Target, an antibiotic biosynthesis monooxygenase from Bordetella: MALHVIASFAARPESFKQVRELLISLIEPIRQDPGCIQCDLVTSADRPLELLFVEQWRGAPELERHLADPGIASVVQQAAPMLARPFSLERFTPVG

Starting binder, a nanobody of 112 residues: EVQLVESGGGLVQAGGSLRLSCVASGITISGILMAWYRQPPGNERDWVATILLKNTYYADSVKGRFTVSRDNAKNTLYLQMNSLEPEDTATYYCWDSQYKIWGQGTLVTVSS

Predicted complex (target, then binder):
Amino acid sequence: MALHVIASFAARPESFKQVRELLISLIEPIRQDPGCIQCDLVTSADRPLELLFVEQWRGAPELERHLADPGIASVVQQAAPMLARPFSLERFTPVG
Amino acid sequence: EVQLVESGGGLVQAGGSLRLSCVASGITISGILMAWYRQPPGNERDWVATILLKNTYYADSVKGRFTVSRDNAKNTLYLQMNSLEPEDTATYYCWDSQYKIWGQGTLVTVSS
């Protein structure tokens, strides 16, 4: 069953460019993961310092293996001190 | 209602240890990102540690001294703090990624 994920990174204004470049570096590696159906990095038109990964995964086991990847851990550790509020990761099941 | 309640803070001498607890209710914490932050007196909240599934992440200032963990059966997040320094004096908060709420905090004071 496909799993939808939204991961939110709200950058501090002075760190926005660094956070953006860091997250951009994850796009292609995530897309190459065989469990990844879709991965887009977007920004909010209304909250331009907020960067969101919008993802679909084949299932929970595939997402869990991805999240255990040391490369993902490294990016999360680098981004965390540059955020205005804690980053989040939410999982969704489609209803339509 | 989702609540996070921190406890275990107190006064401790430099070099000492404390274990903080964050008990969650209204939410199951086993599969979500949980974090510890701290707010030193007169300063902004600083990130301390994050746990996501089996992975843990630490601020450079606490790496090697602090350990974040959780007990799924007790629905409780822990922060083990060793080799405490006066600079660790702060109110410590837990945070959850599902509902994006903070606990009320627990004060840790490290005396020299």
């Amino acid at each position: 069953m496909a799993l939808h994920v939204i991961a939110s990174f709200a950058a501090r204004p002075e760190s926005f460019k660094q956070v953006r470049e860091l997250l951009i570096s994850l796009i292609e590696p995530i897309r190459q993961d065989p469990g990844c159906i879709q991965c887009d990095l977007v920004t909010s038109a209304d909250r331009p310092l907020e960067l969101l990964f919008v993802e679909q995964w084949r299932g929970a086991p595939e997402l869990e293996r991805h999240l255990a990847d040391p490369g993902i851990a490294s990016v999360v550790q680098q981004a965390a001190p540059m955020l205005a509020r804690p980053f989040s990761l939410e999982r969704f099941t489609p209803v339509g | 209602e989702v609540q996070l309640v921190e406890s275990g803070g107190g006064l401790v001498q430099a070099g000492g240890s404390l274990r903080l607890s964050c008990v969650a209710s209204g939410i199951t914490i086993s599969g979500i990102l949980m974090a510890w932050y701290r707010q030193p007196p007169g300063n902004e909240r600083d990130w301390v540690a994050t746990i996501l599934l089996k992975n843990t992440y630490y601020a450079d200032s606490v790496k090697g001294r602090f350990t974040v963990s959780r007990d799924n059966a007790k629905n409780t997040l822990y922060l083990q703090m060793n080799s405490l320094e006066p600079e660790d004096t702060a109110t410590y908060y837990c945070w959850d990624s599902q509902y994006k709420i903070w606990g009320q905090g627990t004060l840790v004071t490290v005396s020299s």

The site comprised a helical face of the target (Leu63 to Ala80), an adjoining loop (Pro81 to Phe87) and a strand (Ser88 to Arg91). The binder's CDR2 lay against the helices, CDR1 and CDR3 met the loop and strand, and framework residues Tyr37, Trp47 and Trp102 added packing. Residues are numbered sequentially along each chain, without an antibody scheme. All structures and binding effects described here were computed, not measured. Each candidate was made from, and compared with, the best design so far, called the template.

The first candidate carried Ile32Thr in CDR1, where the isoleucine had no steady target contact. The predicted outcome was a large improvement in binding, and this became the template. Thr32 only grazed target Arg91, but binder Trp95 and Gln98 gained hydrogen bonds to the backbone of target Phe87 and Arg91, while some packing elsewhere was lost. The benefit was probably indirect.

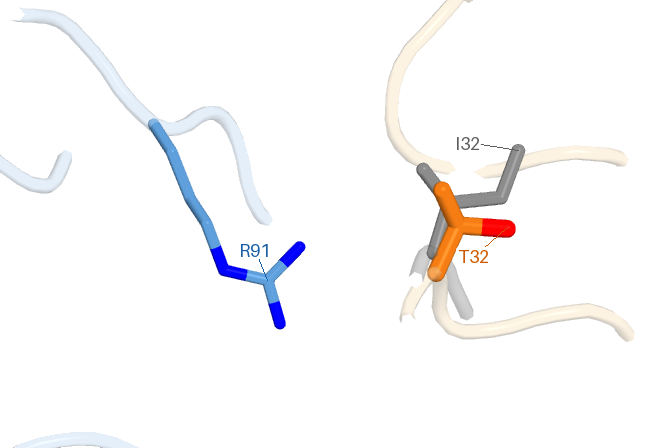
Ile32Thr beside target Arg91, with the old side chain gray, the new one orange and target residues blue. In every panel, a dashed line is a polar contact in that particular model; some don't hold up in repeat predictions, and the text doesn't count them.

Leu53Phe replaced a CDR2 leucine that packed against target Glu64 and Leu67. With it in place, predicted binding fell. The ring kept both contacts, but binder Trp95 lost its hydrogen bond and Lys100 left target Ser88, suggesting that the bulkier group shifted the binder.

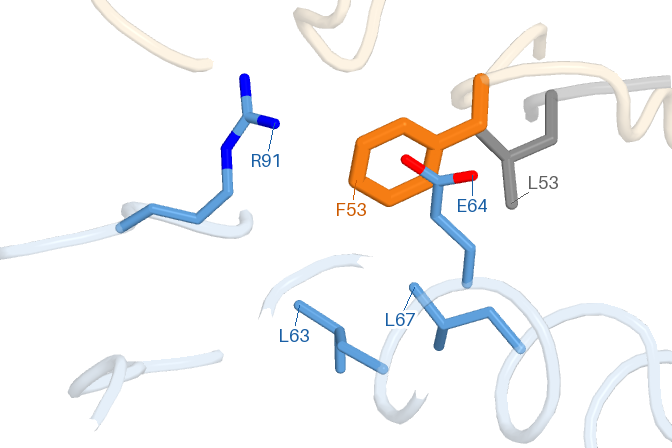
Leu53Phe with target Leu63, Glu64, Leu67 and Arg91.

Leu52Phe and Tyr57Glu were combined in CDR2. Leu52 had only brushed target Leu67, whereas Tyr57 lay against target Ala73, Val76 and Gln77. Predicted affinity was far lower than the template's, and no reliable binding pose emerged. A charge on that largely nonpolar patch could have been costly, but the replacements' effects could not be separated.

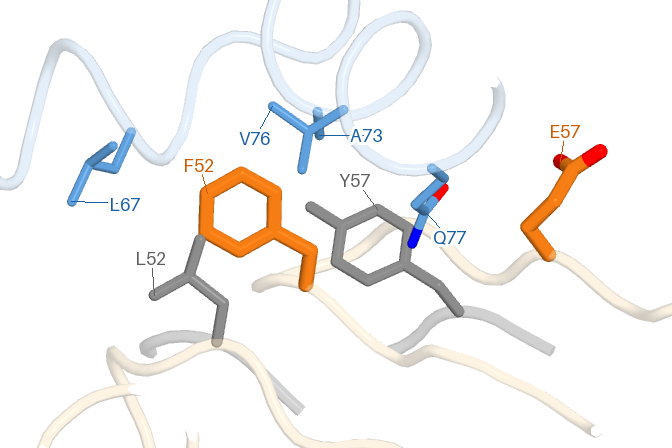
Leu52Phe and Tyr57Glu with target Leu67, Ala73, Val76 and Gln77.

Tyr57His changed the same helix-facing tyrosine alone. This candidate was predicted to bind much less readily, and its position on the target was uncertain. The smaller, more polar ring presumably covered the patch poorly.

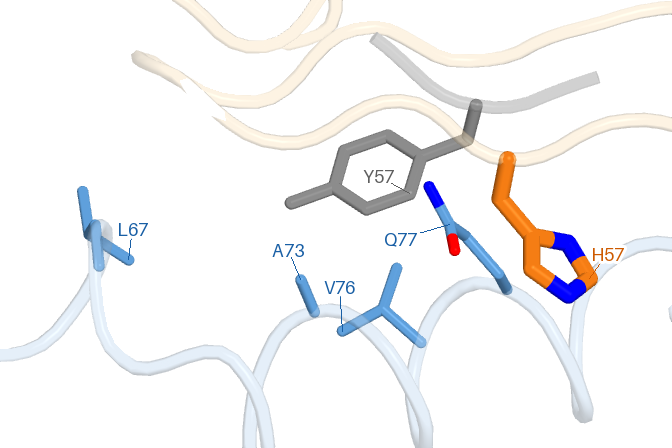
Tyr57His with target Leu67, Ala73, Val76 and Gln77.

Leu53Val shortened the side chain resting on target Glu64 and Leu67. The binder was expected to hold the target more loosely. Val53 kept Leu67 but lost Glu64, and a new hydrogen bond from binder Asn55 to the backbone of target Ala68 did not compensate. Branching next to the backbone may have suited this loop poorly.

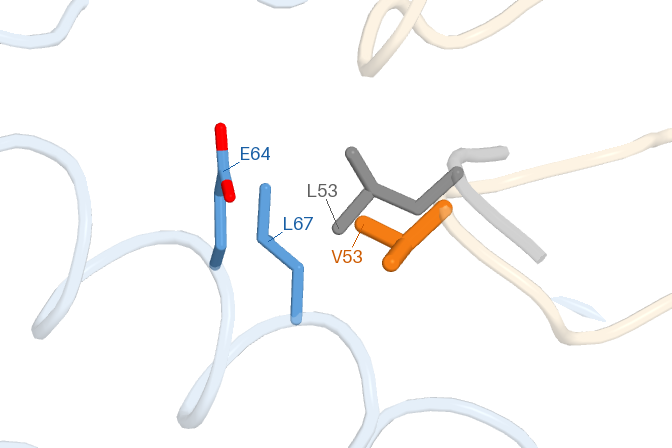
Leu53Val with target Glu64 and Leu67.

Tyr57Arg put a long, positive side chain in place of the ring on target Ala73, Val76 and Gln77. The modelled interface was plausibly far less stable, with no dependable pose. A flexible, charged group probably could not reproduce the ring's flat packing.

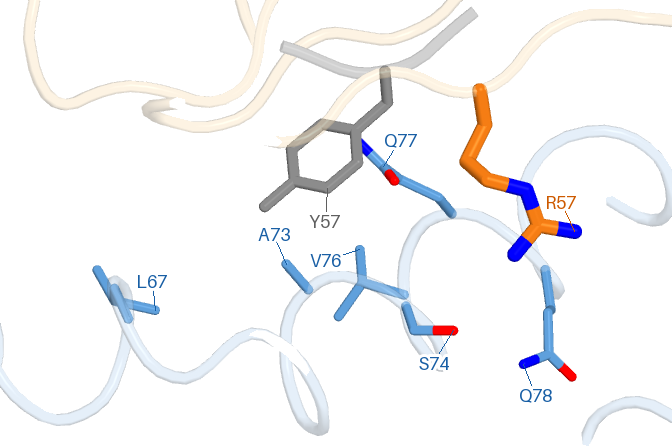
Tyr57Arg with target Leu67, Ala73, Ser74, Val76, Gln77 and Gln78.

Leu33Pro altered the CDR1 residue that packed on target Phe87. The computed outcome was a decline in binding. Pro33 still touched Phe87, and binder Asn55 gained a hydrogen bond, but Gln98 lost its bond to target Arg91. Proline's short reach or constrained backbone may have been responsible.

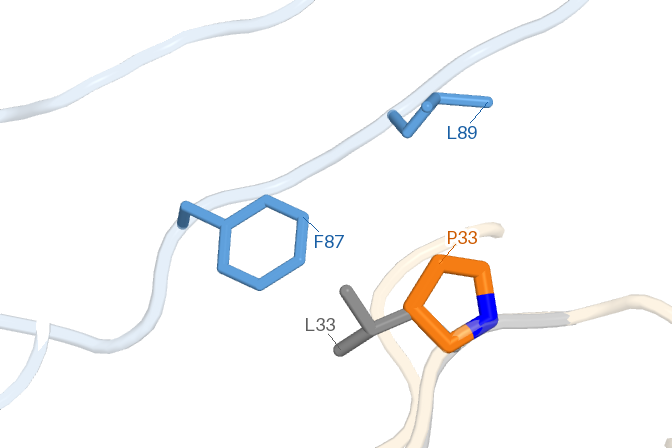
Leu33Pro with target Phe87 and Leu89.

Ser97Ile enlarged a CDR3 residue that sat against target Ser88. With it in place, predicted binding fell sharply, and the binder could not be placed with confidence. There was probably too little room beside the strand for a bulky, branched side chain.

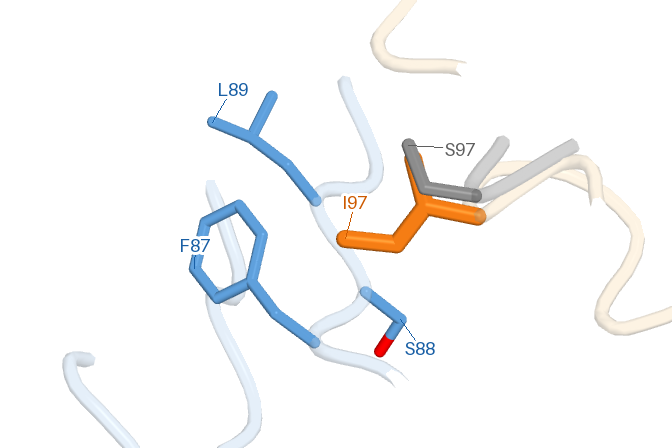
Ser97Ile, laid onto the template's pose, with target Phe87, Ser88 and Leu89.

Tyr57Trp and Ser97Thr together enlarged the residues facing the target's Ala73–Gln77 patch and its Ser88, respectively. Predicted affinity was far below the template's, again without a trustworthy pose. Crowding at either position was possible, and neither replacement was tested alone.

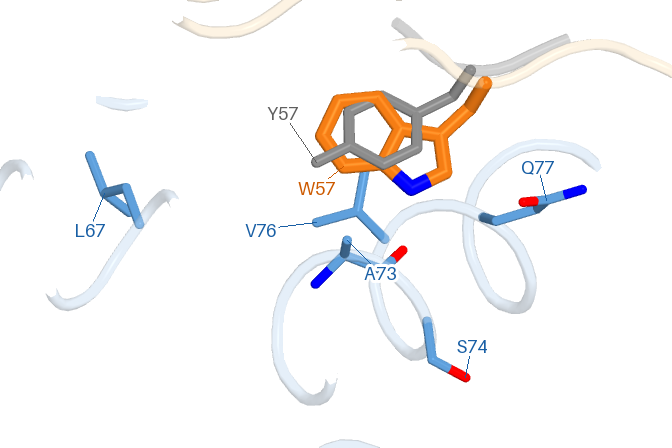
Tyr57Trp with target Leu67, Ala73, Ser74, Val76 and Gln77.

Tyr58His changed a CDR2 residue whose backbone hydrogen-bonded to target Gln77. This candidate was predicted to bind less readily. That bond survived, but binder Trp95 and Gln98 lost theirs, and Lys100 left target Ser88. The local contacts did not explain these distant losses.

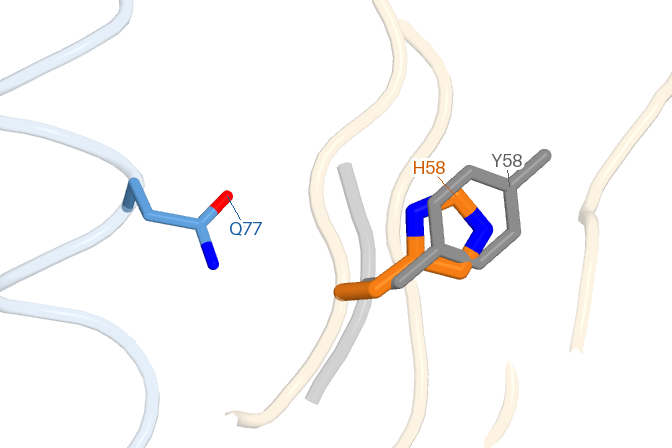
Tyr58His with target Gln77.

Asn55Ala removed a CDR2 amide that lay at the fringe of target Leu67 and Ala68. The binder was predicted to bind much more tightly and became the template. Ala55 packed on Leu67, and binder Leu33 extended its contact to target Ser88 and Leu89, although Trp95's hydrogen bond and some other packing were lost. A methyl group likely suited the leucine better than a polar amide that had to shed water.

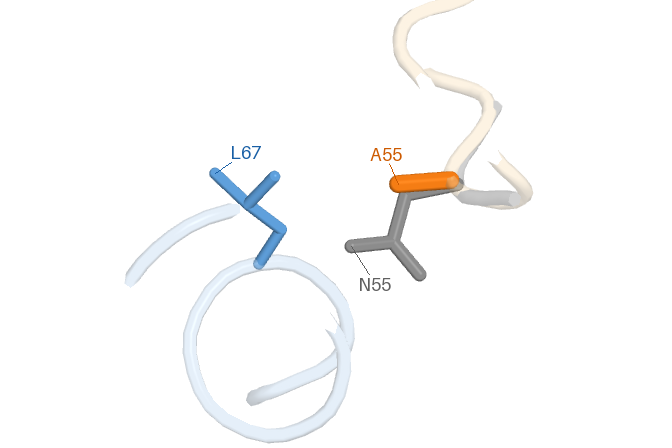
Asn55Ala with target Leu67, the old binder laid onto the new pose.

Leu53Ala trimmed a side chain that now touched target Glu64 and Arg91. The modelled interface was plausibly as stable as before, and the template was kept. Ala53 retained only the Glu64 contact. Given the phenylalanine and valine results on the earlier template, avoiding an awkward shape seemed to matter more here than filling space.

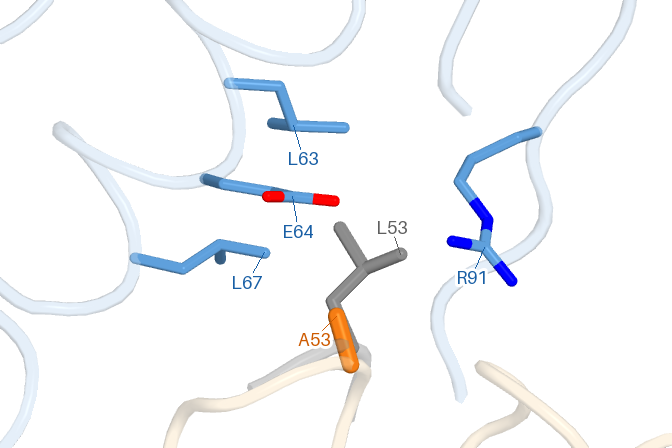
Leu53Ala with target Leu63, Glu64, Leu67 and Arg91.

Leu33Val shortened the residue spanning target Phe87, Ser88 and Leu89. The predicted outcome was a decline in binding. Val33 reached only Leu89, and binder Asp60 lost a hydrogen bond to target Gln77, despite some added packing elsewhere. As with proline, the loss suggested that leucine's length was useful.

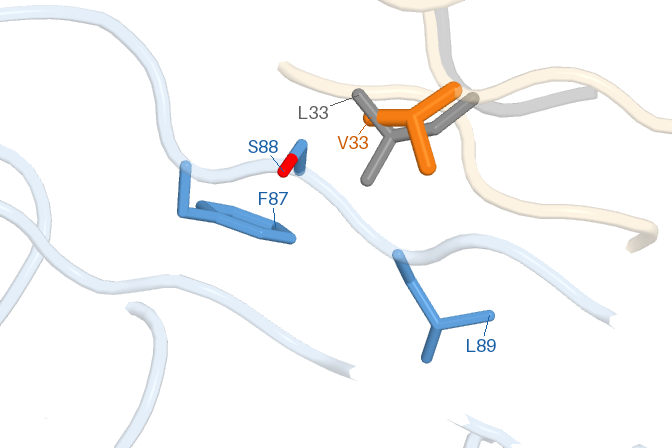
Leu33Val with target Phe87, Ser88 and Leu89.

Tyr58Ser removed the ring from the residue whose backbone bonded to target Gln77. With it in place, predicted binding stayed level, and the template was unchanged. The bond persisted, as expected of a main-chain contact. The ring appeared dispensable, which left histidine's earlier penalty unexplained.

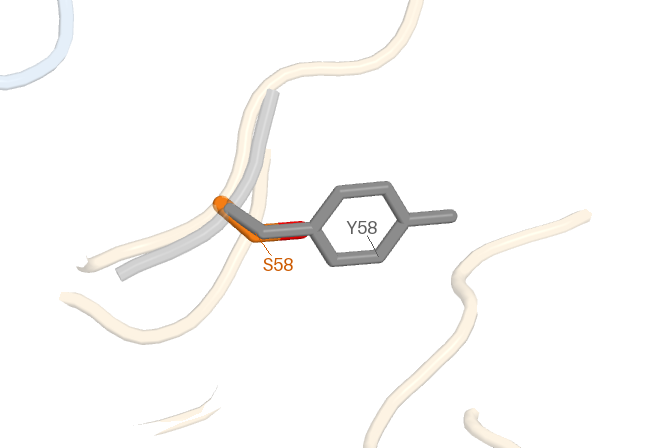
Tyr58Ser, with no target residue close enough to be drawn.

Leu52Val shortened a side chain that by now packed on target Leu67 and Leu89. Predicted affinity was higher, and this candidate became the template. Val52 kept only Leu67, while binder Trp47 gained packing on target Pro81 and Tyr57 on target Gln77; binder Asp60 lost its hydrogen bond. The smaller residue may have let the binder settle closer against the helices.

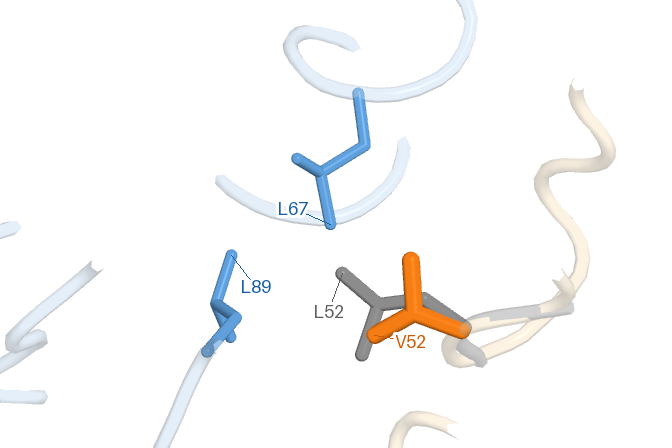
Leu52Val with target Leu67 and Leu89.

Tyr57Asn replaced a tyrosine that now hydrogen-bonded to the backbone of target Leu67 as well as covering Ala73, Val76 and Gln77. This candidate was predicted to bind far less readily. Asn57 touched Ala73 and Gln77 but lost Val76 and the hydrogen bond, and binder Leu33 withdrew from target Ser88 and Leu89. New contacts with target Ala68 and Phe87 did not compensate. Tyrosine apparently offered a pairing of ring and hydroxyl that the substitutes lacked.

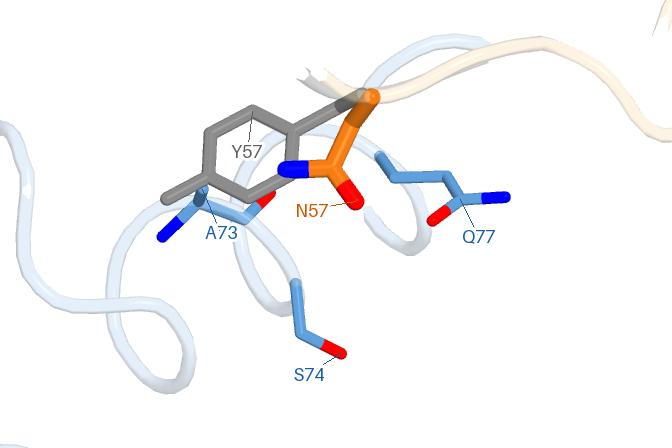
Tyr57Asn with target Ala73, Ser74 and Gln77, the old binder laid onto the new pose.

Gly31Asp and Thr32Ile were combined in CDR1, the latter restoring the starting residue. Gly31 had made a backbone hydrogen bond to target Arg91, which Thr32 only grazed. The binder was predicted to bind more tightly and became the template. Both new residues had only marginal contact with Arg91, but CDR3 engaged the strand more fully: Trp95 packed on target Ser88, Ser97 hydrogen-bonded to the backbone of target Leu89, and Lys100 formed a salt bridge with target Glu90. Asp31 may have been attracted to Arg91, but neither replacement could be credited alone.

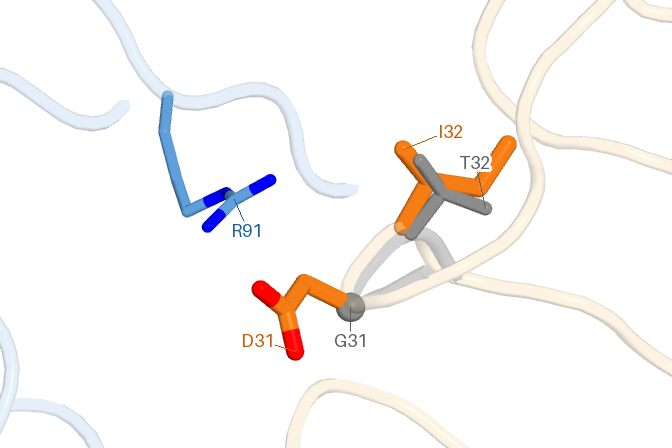
Gly31Asp and Thr32Ile with target Arg91.

That candidate was the best design overall: EVQLVESGGGLVQAGGSLRLSCVASGITISDILMAWYRQPPGNERDWVATIVLKATYYADSVKGRFTVSRDNAKNTLYLQMNSLEPEDTATYYCWDSQYKIWGQGTLVTVSS

It differed from the start by Gly31Asp, Leu52Val and Asn55Ala. Its predicted binding was far better than the starting binder's, and its interface was modelled with confidence.

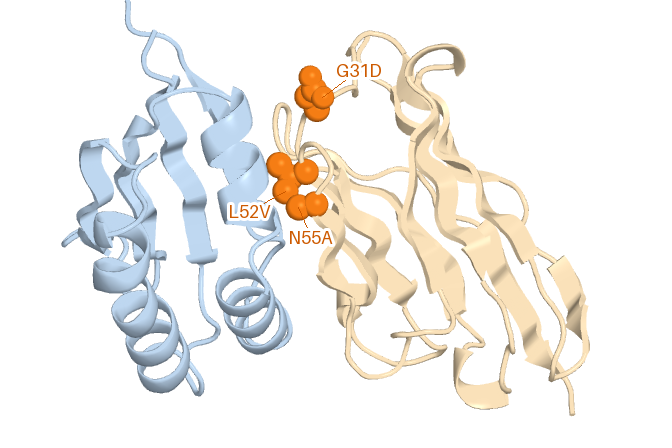
The final complex, with the target pale blue, the binder pale orange and side chains differing from the start as orange spheres.

On the target's helices, the predictions favored a tyrosine at binder position 57, covering Ala73, Val76 and Gln77 and bonding to the Leu67 backbone, together with small nonpolar residues at 52 and 55 against Leu67. Position 53 accepted leucine or alanine, and 58 accepted tyrosine or serine. Along the target's strand, they favored leucine at 33 across Phe87 to Leu89 and a small serine at 97, while binder Lys100 paired with target Glu90. Binder Tyr37, Trp95 and Trp102 around target Pro86, and Trp47 near target Ala80, supplied aromatic packing that was never varied. Preferences at 31 and 32 remained unresolved. The predictions argued against smaller or charged substitutes for Tyr57, isoleucine at 97, proline or valine at 33, phenylalanine or valine at 53, and histidine at 58.